# Shaping an antibody Fv against a DUF4143 domain-containing protein

The starting design was an antibody Fv set against a bacterial DUF4143 domain-containing protein, of which the sequence below may be a single domain. All structures and binding outcomes here were computed predictions, with no experimental measurement behind them.

Target: MRHLRTRGDLREIDLIVERGDRRVVAIEVKLTQRVDDADVRNLRWLAATIGDDLLDAVVVTTGRTAYRRRDGIAVVPAALLGP

Starting design: VH: EVQLVQSGPELKKPGASVKVSCKASGYTFTDYDMNWVRQAPGQGLEWMGWINTITGKPTYADDFKGRFVFSLDTSVSTAYLQISSLKAEDTAVYYCERYSTDSNWGQGTLVTVSS VL: DIQVTQSPSSLSASVGDRVTITCITSTDIEPELNWYQQKPGKVPKLLISGATDLEPGVPSRFSGSGSGTDFTLTISSLQPEDVATYYCLQFDGDRETFGQGTKVEIK

The two are predicted to dock like this:
């Protein structure tokens, strides 16, 4: 598991899970119940930058509902990720 | 303050083309995608689609695949709607909308298509 | 293909009345249903996001409720400034669909 930070733009993604084929799952954690596009700006940037090498992008929230955004980013409540 | 300022009204003949602009200010343009919404006179709102402001990739509602083209110029924080081969039924107000929880709409652009 | 049926298409009520507007969707949706207000000659304004979340600056007499396919906008005490057409908007993956609108008038 890895964490991504770029210099200059201060882009930071909380967790990167890389597979052997160099494709990744990117995970951000936000203290919000509802996700705005700006809350996922780094995931949106990553998707645009690496294209098909991004297997999935996930934002973990304090909301109650898991769903998929129209841009393909998954929204997952932290409560659903139990021990 | 977030603002979306659209270009002025257009009077066109059938068969012409029009390009509506939507200039954004008060936020980082590529942080939010952009919707386009149509409202014919006396009618309801109609979602036309959206454009990804990072990649420039548009998504069109089924009824707007064809003569309608979304584009961007990120250097001036501006989204565009181009309509080709204008028809009388294209007469409407066209809105840009920043898709966000605090919802920001342009003021609308009236396009009138009349022979 | 998503269909959104909004009812009634128009209504007339007195100041102080409780007003309800419903949207019925053709598919079970997540709480990604918004309510918009469009006053005559004005741009649409988001009132409620996520079926229930009141937007900043929106009077507390507005509320949203519902789940599954049935959603309701309620105005607990209609005021003269609430004369407008109200729209629901349903999200379904990469598509969005407006209801046909409900015109609210004071009688």
């Amino acid at each position: 598991m890895r964490h991504l930070r770029t210099r200059g733009d201060l882009r930071e993604i909380d967790l990167i899970v890389e597979r052997g084929d160099r494709r990744v799952v990117a995970i951000e954690v936000k203290l919000t119940q509802r996700v705005d596009d700006a809350d996922v700006r780094n995931l949106r940037w990553l998707a645009a930058t690496i294209g098909d090498d991004l297997l999935d992008a996930v934002v973990v929230t304090t909301g109650r509902t898991a769903y998929r955004r129209r841009d393909g980013i998954a929204v997952v409540p932290a409560a659903l990720l139990g021990p | 303050e977030v603002q979306l300022v659209q270009s002025g009204p257009e009077l066109k003949k059938p068969g012409a083309s029009v390009k509506v602009s939507c200039k954004a200010s008060g936020y980082t343009f590529t942080d939010y995608d952009m919707n386009w919404v149509r409202q014919a006179p006396g009618q309801g709102l109609e979602w036309m689609g959206w454009i990804n402001t990072i990649t420039g990739k548009p998504t069109y509602a089924d009824d707007f695949k064809g003569r309608f083209v979304f584009s961007l110029d990120t250097s001036v924080s501006t989204a565009y709607l181009q309509i080709s081969s204008l028809k009388a039924e294209d007469t409407a107000v066209y809105y840009c909308e920043r898709y966000s929880t605090d919802s920001n709409w342009g003021q609308g652009t009236l396009v009138t298509v009349s022979s | 293909d998503i269909q959104v049926t909004q009812s009634p298409s128009s209504l007339s009520a007195s100041v102080g009345d409780r007003v309800t507007i419903t949207c019925i969707t053709s598919t079970d949706i997540e709480p990604e249903l918004n309510w918009y207000q469009q006053k005559p000659g004005k741009v649409p304004k988001l009132l409620i996001s996520g079926a229930t979340d009141l937007e900043p600056g929106v009077p507390s007499r507005f509320s949203g409720s519902g789940s599954g396919t049935d959603f309701t906008l309620t105005i607990s005490s209609l005021q003269p400034e609430d004369v407008a057409t109200y729209y629901c908007l349903q999200f379904d993956g990469d598509r969005e669909t407006f209801g046909q609108g409900t015109k609210v008038e004071i009688k």

Numbering runs sequentially along each chain. Binder residues are marked VH or VL, and unmarked residues belong to the target.

The Fv covered a surface rich in arginine and aspartate. VH Asp31 and VH Asp33 formed salt bridges with Arg41 and Arg44, respectively, on a target helix, while VH Ile54 rested against Arg44 and Ala48. VH Tyr32 lay across Asp36, Asp37 and Ala38. Arg70, in a loop, was surrounded by VH Asn35, VH Trp50, VH Tyr99 and VL Glu96, and other VL residues reached Arg34, Thr65 and Tyr67. Each mutant was built on, and compared with, the best design so far, called the incumbent.

## 1. VL 52, 53 and 91

Changing VL threonine 52 to aspartate, VL aspartate 53 to tyrosine and VL phenylalanine 91 to lysine was predicted to boost binding. VL Tyr53 gave up a salt bridge with Arg34 but still lay against it, as aromatic rings often do with arginine. The other two positions had no stable target contact before or after, so the contacts did not readily explain the gain. This mutant became the incumbent.

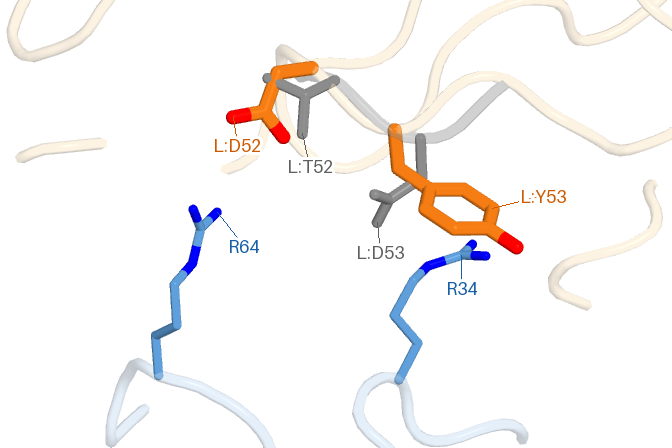
VL aspartate 53 to tyrosine and VL threonine 52 to aspartate, with old side chains gray, new ones orange, and target Arg34 and Arg64 blue. The close-ups each come from a single predicted structure, whose polar contacts are dashed; the discussion ignores those that don't recur across predictions.

## 2. VL 30

Mutating VL glutamate 30 to tryptophan left predicted affinity about level. The glutamate had no lasting contact in the incumbent, and although the indole reached Thr65, this brought no evident benefit. The mutation was not kept.

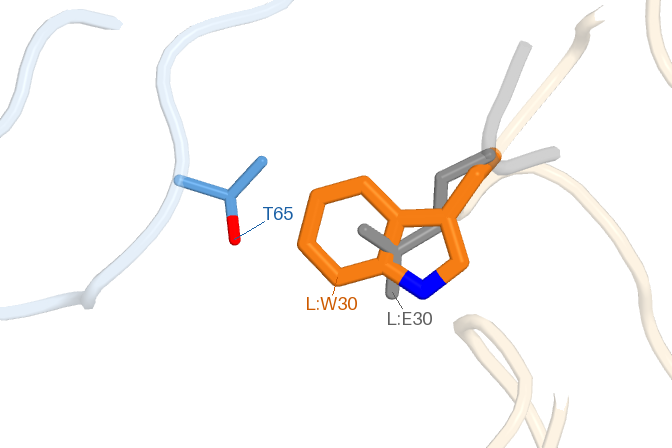
VL glutamate 30 to tryptophan, shown with Thr65.

## 3. VH 54, 99 and 101

The mutant combining VH isoleucine 54 to threonine, VH tyrosine 99 to phenylalanine and VH threonine 101 to isoleucine was predicted to bind worse. VH Phe99 and VH Ile101 preserved the earlier contacts. VH Thr54 gained a hydrogen bond to Arg44 but left Ala48, and the VH Asp31 backbone lost its bond to Arg44. A poorer fit on the helix may have been the cost, and the incumbent stayed.

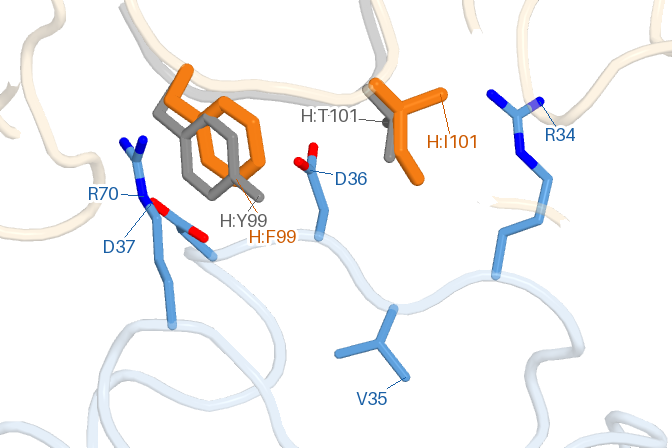
VH threonine 101 to isoleucine and VH tyrosine 99 to phenylalanine, with Arg34, Asp36 and Arg70.

## 4. VH 54, 99 and 101

With VH isoleucine 54 to lysine, VH tyrosine 99 to histidine and VH threonine 101 to phenylalanine, predicted affinity fell sharply. The complex could not be modelled reliably, leaving no new contacts to interpret. Repulsion between VH Lys54 and Arg44 was only a conjecture. The set was dropped.

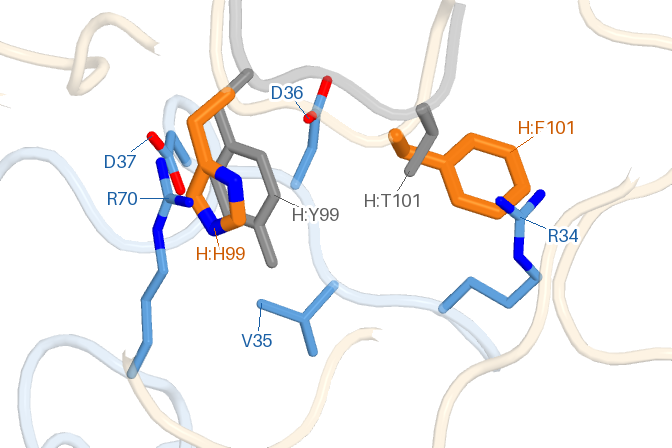
VH threonine 101 to phenylalanine and VH tyrosine 99 to histidine, superimposed on the incumbent's pose, with Arg34, Asp36 and Arg70.

## 5. VH 99 and VL 29, 33 and 95

VH tyrosine 99 to glutamate, together with VL isoleucine 29 to lysine, VL leucine 33 to methionine and VL arginine 95 to proline, was favored by the calculation. Where the tyrosine had simply leaned on Arg70, VH Glu99 added a salt bridge to it and also touched Asp37. The mutated VL residues made no persistent target contact, though VL Asp92 gained a hydrogen bond to the Arg70 backbone and VL Lys91 now lay near that arginine's like charge. The new ion pair was a plausible contributor, but its effect was not isolated. All four mutations were carried forward.

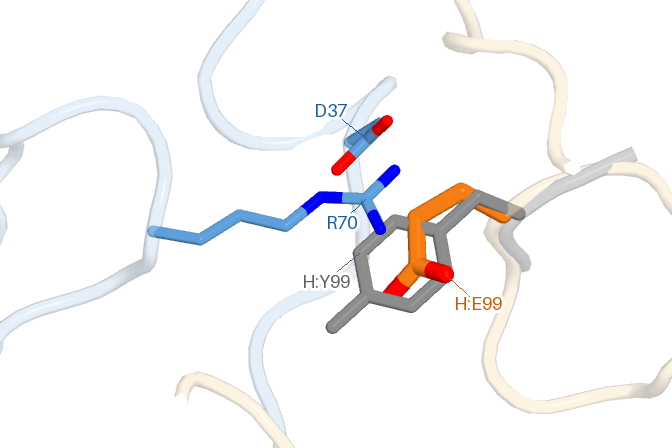
VH tyrosine 99 to glutamate, with Asp37 and Arg70.

## 6. VH 33 and 50, VL 53 and 55

This mutant took VH aspartate 33 to tyrosine, VH tryptophan 50 to tyrosine, VL tyrosine 53 to glutamate and VL glutamate 55 to tryptophan, and was far inferior by the score. VH Tyr33 replaced the Arg44 salt bridge with packing and hydrogen bonds, and VH Tyr50 fell short of Asp71. The salt bridge to Arg34 passed from VL 55 to VL 53, at the expense of aromatic packing. The added contacts apparently could not offset these losses, and the incumbent stood.

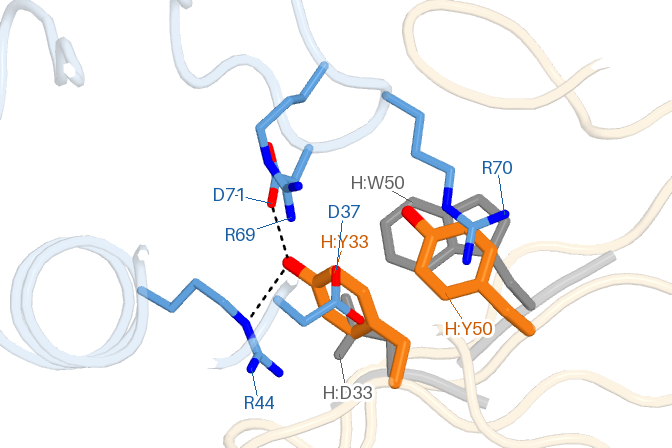
VH aspartate 33 to tyrosine and VH tryptophan 50 to tyrosine, with Asp37, Arg44, Arg70 and Asp71.

## 7. VL 30

VL glutamate 30 to tryptophan, made on the current incumbent, was predicted to bind better. The glutamate had no stable contact and the tryptophan only grazed Arg68, but VL Pro31 now settled on Thr65 and Tyr67, and VL Glu32 paired with Arg34. Since the same mutation was neutral in mutant 2, the benefit probably came from loop positioning that depended on the changes in mutant 5. This became the incumbent.

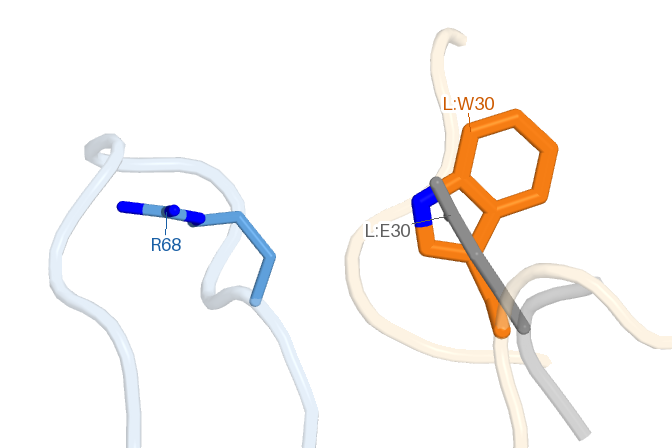
VL glutamate 30 to tryptophan, shown with Arg68.

## 8. VH 35

The calculation was indifferent to VH asparagine 35 to tyrosine. Ring packing replaced a hydrogen bond to Arg70, and VH Asp33 gained a salt bridge to that arginine while VL Glu32 lost its bridge to Arg34. Gains and losses seemingly cancelled, and the asparagine was retained.

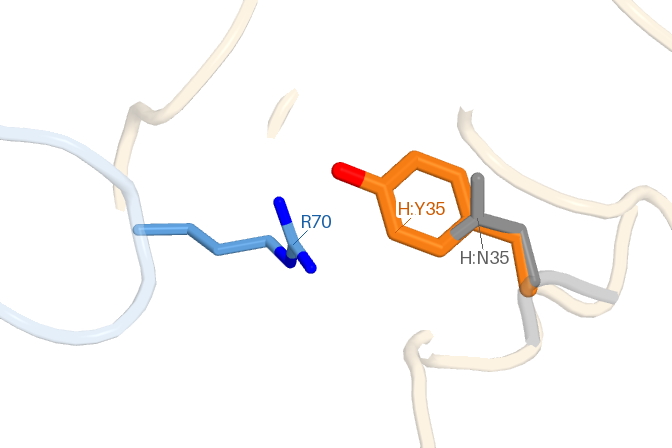
VH asparagine 35 to tyrosine, with Arg70.

## 9. VH 32, VL 31 and 91

VH tyrosine 32 to threonine, VL proline 31 to glutamate and VL lysine 91 to arginine were together predicted to diminish binding greatly. The short VH Thr32 reached only Asp37, losing Asp36 and Ala38. VL Glu31 left Tyr67 and scarcely met Thr65, while VL Arg91 kept a positive charge near Arg70. Lost packing on both chains was the likely cause, and nothing was kept.

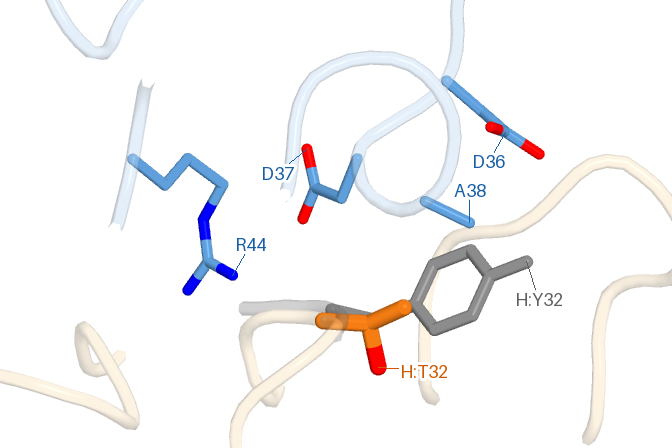
VH tyrosine 32 to threonine, with Asp36, Asp37 and Ala38.

## 10. VH 54 and 99, VL 91

Predicted affinity fell steeply with VH isoleucine 54 to aspartate, VH glutamate 99 to arginine and VL lysine 91 to tryptophan. VH Arg99 paired with Asp37, but put positive charge beside Arg69 and Arg70 where an acid had bridged to Arg70. VH Asp54 surrendered the snug contact with Arg44 and Ala48, and VL Trp91 merely brushed Val35. Charge reversal and lost packing could both have contributed. The incumbent remained.

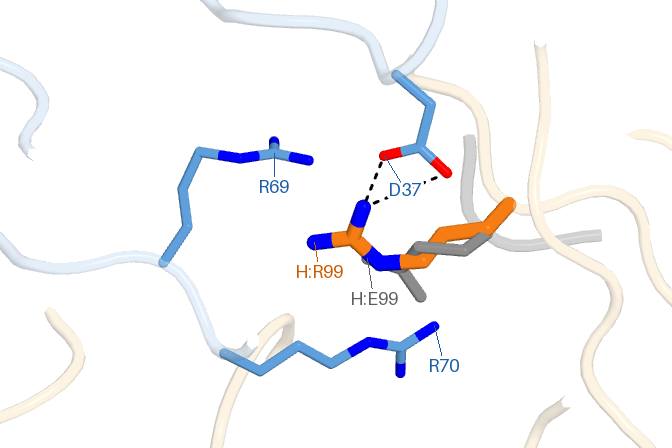
VH glutamate 99 to arginine, with Asp37, Arg69 and Arg70.

## 11. VH 54, 99 and 100, VL 31

A mutant bearing VH isoleucine 54 to lysine, VH glutamate 99 to arginine, VH serine 100 to asparagine and VL proline 31 to tyrosine was predicted to bind far worse. No trustworthy pose emerged. Positive charges at positions that had faced Arg44 and Arg70 were reasonable suspects, though no contacts could confirm this. It was discarded.

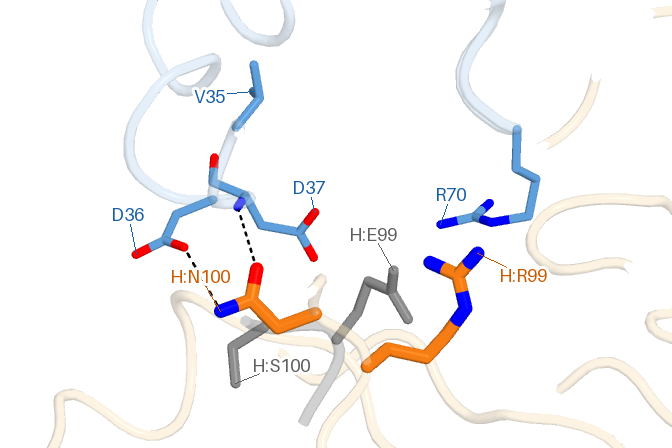
VH glutamate 99 to arginine and VH serine 100 to asparagine, with Asp36, Asp37 and Arg70.

## 12. VH 54, VL 52, 91 and 96

VH isoleucine 54 to threonine, VL aspartate 52 to glycine, VL lysine 91 to leucine and VL glutamate 96 to threonine were strongly disfavored as a set. In the incumbent, VL Asp52 bridged to Arg64 and VL Glu96 to Arg70, and these pairings vanished. VH Thr54 again traded Ala48 for a hydrogen bond to Arg44, which lost its bonds to the VH backbone. Removing the lysine's charge near Arg70 evidently did not compensate, so the incumbent stayed.

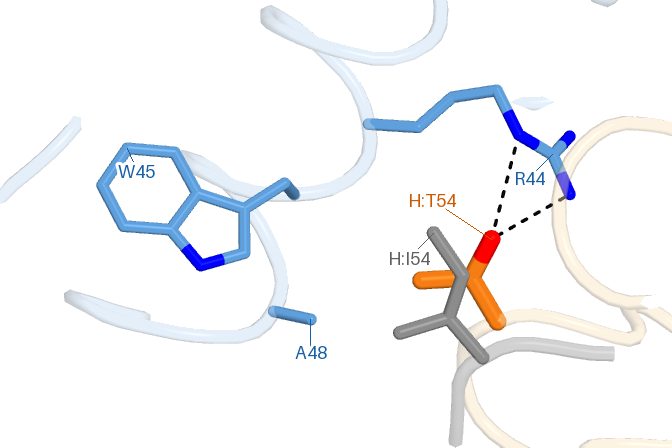
VH isoleucine 54 to threonine, with Arg44, Trp45 and Ala48.

## 13. VL 49

The framework mutation VL serine 49 to methionine was predicted to bind about equally well. A hydrogen bond to Arg34 gave way to glancing contact with Arg34 and Val35, suggesting that the bond was dispensable. The serine was kept.

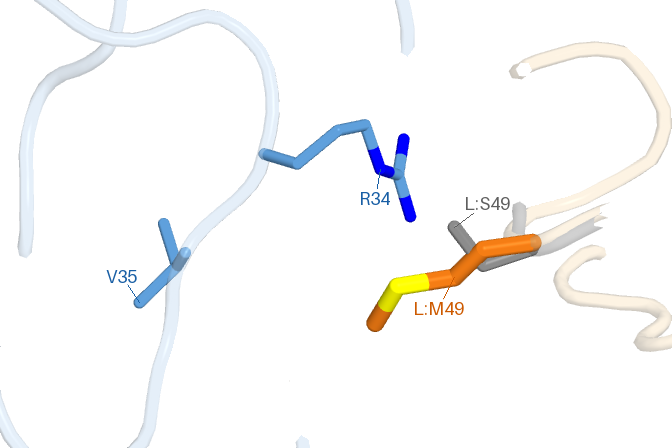
VL serine 49 to methionine, with Arg34 and Val35.

## 14. VH 53 and 101, VL 49

Combining VH threonine 53 to tryptophan, VH threonine 101 to arginine and VL serine 49 to tyrosine gave a design inferior by the score. The larger VH side chains added no contacts, while VL Tyr49 lay on Arg34 and bonded to the Val35 backbone. The backbones of VH Thr30 and VH Asp31 let go of Arg44, perhaps displaced by the extra bulk. None of the mutations was adopted.

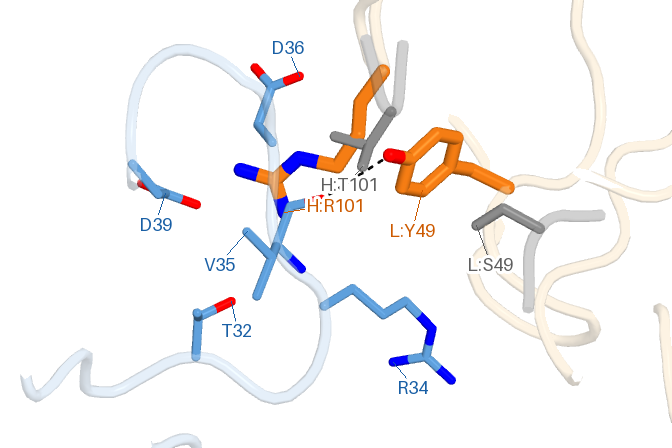
VH threonine 101 to arginine and VL serine 49 to tyrosine, with Arg34, Val35 and Asp36.

## 15. VH 32 and 53, VL 50

VH tyrosine 32 to leucine, VH threonine 53 to valine and VL glycine 50 to tyrosine were predicted to diminish binding. Like threonine before it, VH Leu32 held only Asp37, hinting that the tyrosine's ring and hydroxyl mattered. VH Val53 remained at the fringe of Arg44, and new packing of VL Tyr50 on Arg34 coincided with loss of the VL Glu32 salt bridge. The incumbent was unchanged.

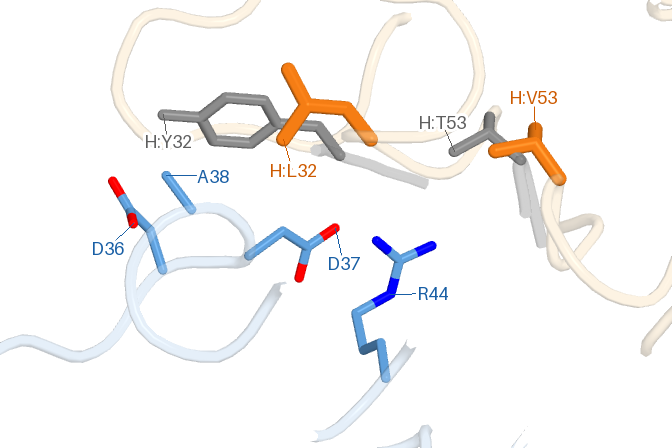
VH tyrosine 32 to leucine and VH threonine 53 to valine, with Asp36, Asp37, Ala38 and Arg44.

## 16. VH 99 and 101, VL 92

After VH glutamate 99 to valine, VH threonine 101 to aspartate and VL aspartate 92 to lysine, predicted affinity fell markedly. VH Val99 could not pair with Arg70, and VH Asp101 set a negative charge beside Asp36. VL Lys92 bonded to the Val35 backbone instead of that of Arg70 and brought positive charge near Arg69. Each change plausibly worsened the charge match, and all were rejected.

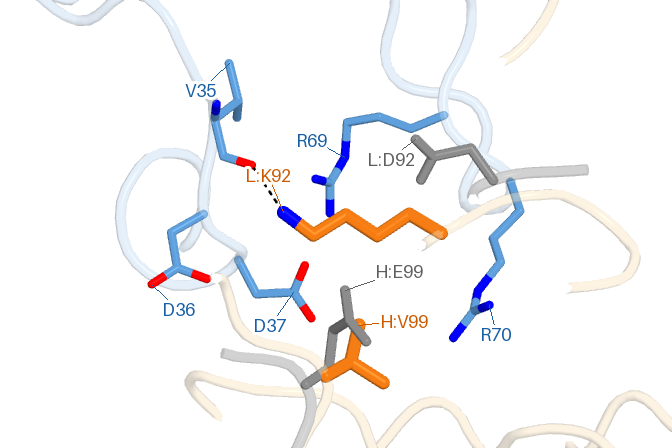
VL aspartate 92 to lysine and VH glutamate 99 to valine, with the old binder superimposed on the new pose, alongside Val35, Arg69 and Arg70.

## 17. VH 55 and 99, VL 96

VH threonine 55 to proline, VH glutamate 99 to glutamine and VL glutamate 96 to leucine were heavily disfavored by the calculation. VH Gln99 hydrogen-bonded to Asp37 and Arg70, and VL Leu96 touched Arg70, but neither could balance its charge. VH Pro55 stayed on Ala48, while neighboring VH Ile54 came away from the helix. Either disruption might have explained the result, and the incumbent stood.

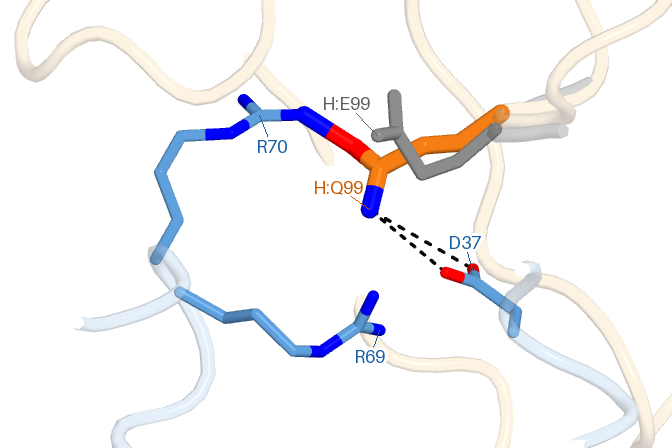
VH glutamate 99 to glutamine, with Asp37, Arg69 and Arg70.

## 18. VL 52

VL aspartate 52 to glutamine was roughly equal by the score. Its salt bridge with Arg64 became a hydrogen bond, and VL Tyr53 picked up contact with Gln33. A neutral polar partner thus seemed sufficient for Arg64, but offered no reason to replace the incumbent.

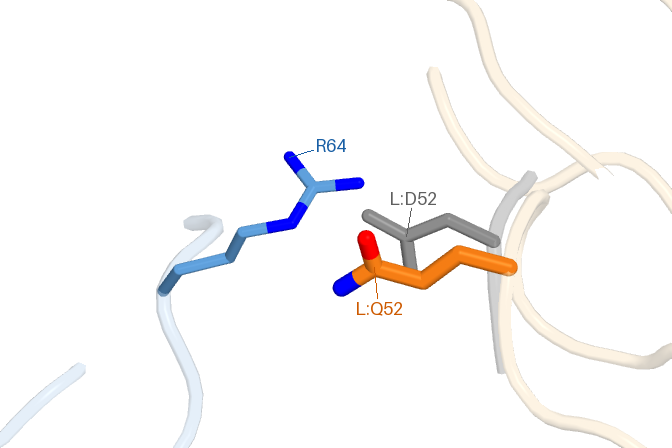
VL aspartate 52 to glutamine, with Arg64.

## The resulting design and the target's preferences

Mutant 7 was the best overall, and was predicted to bind far better than the starting design. It carried VH Glu99 and, in VL, Lys29, Trp30, Met33, Asp52, Tyr53, Lys91 and Pro95.

Final design: VH: EVQLVQSGPELKKPGASVKVSCKASGYTFTDYDMNWVRQAPGQGLEWMGWINTITGKPTYADDFKGRFVFSLDTSVSTAYLQISSLKAEDTAVYYCERESTDSNWGQGTLVTVSS VL: DIQVTQSPSSLSASVGDRVTITCITSTDKWPEMNWYQQKPGKVPKLLISGADYLEPGVPSRFSGSGSGTDFTLTISSLQPEDVATYYCLQKDGDPETFGQGTKVEIK

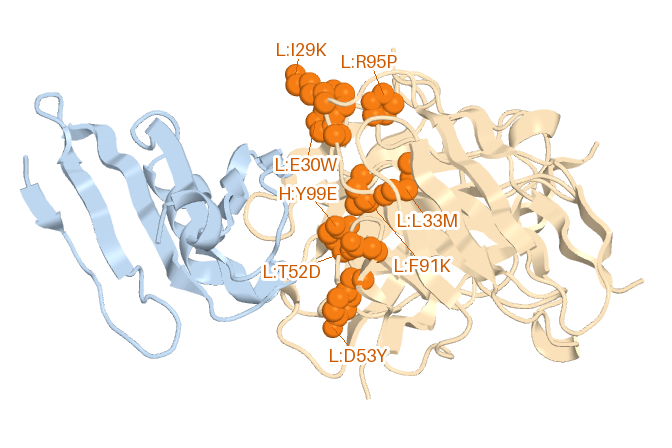
The final complex, with the target pale blue, the binder pale orange, and side chains that differ from the start as orange spheres.

Because most mutations came in groups, the preferences of individual positions were largely inferred. The predictions favored acidic side chains around Arg70, at VH 99, VL 92 and VL 96, with VH Trp50 packed alongside. Along the helix, they favored aspartates at VH 31 and VH 33 facing Arg41 and Arg44, a tyrosine at VH 32 spanning Asp36 to Ala38, and a hydrophobic isoleucine at VH 54 reaching Ala48. The preferred VL arrangement had Tyr53 of that chain on Arg34 and VL Pro31 on Thr65 and Tyr67, helped in one background by VL Trp30. VH 35, VL 49 and VL 52 each tolerated a substitution.

The predictions disfavored mutants that neutralized or reversed the acids around Arg70, shrank VH 32, or made VH 54 polar or charged. They also argued against disturbing the hydrogen bonds from the VH Thr30 and VH Asp31 backbones to Arg44.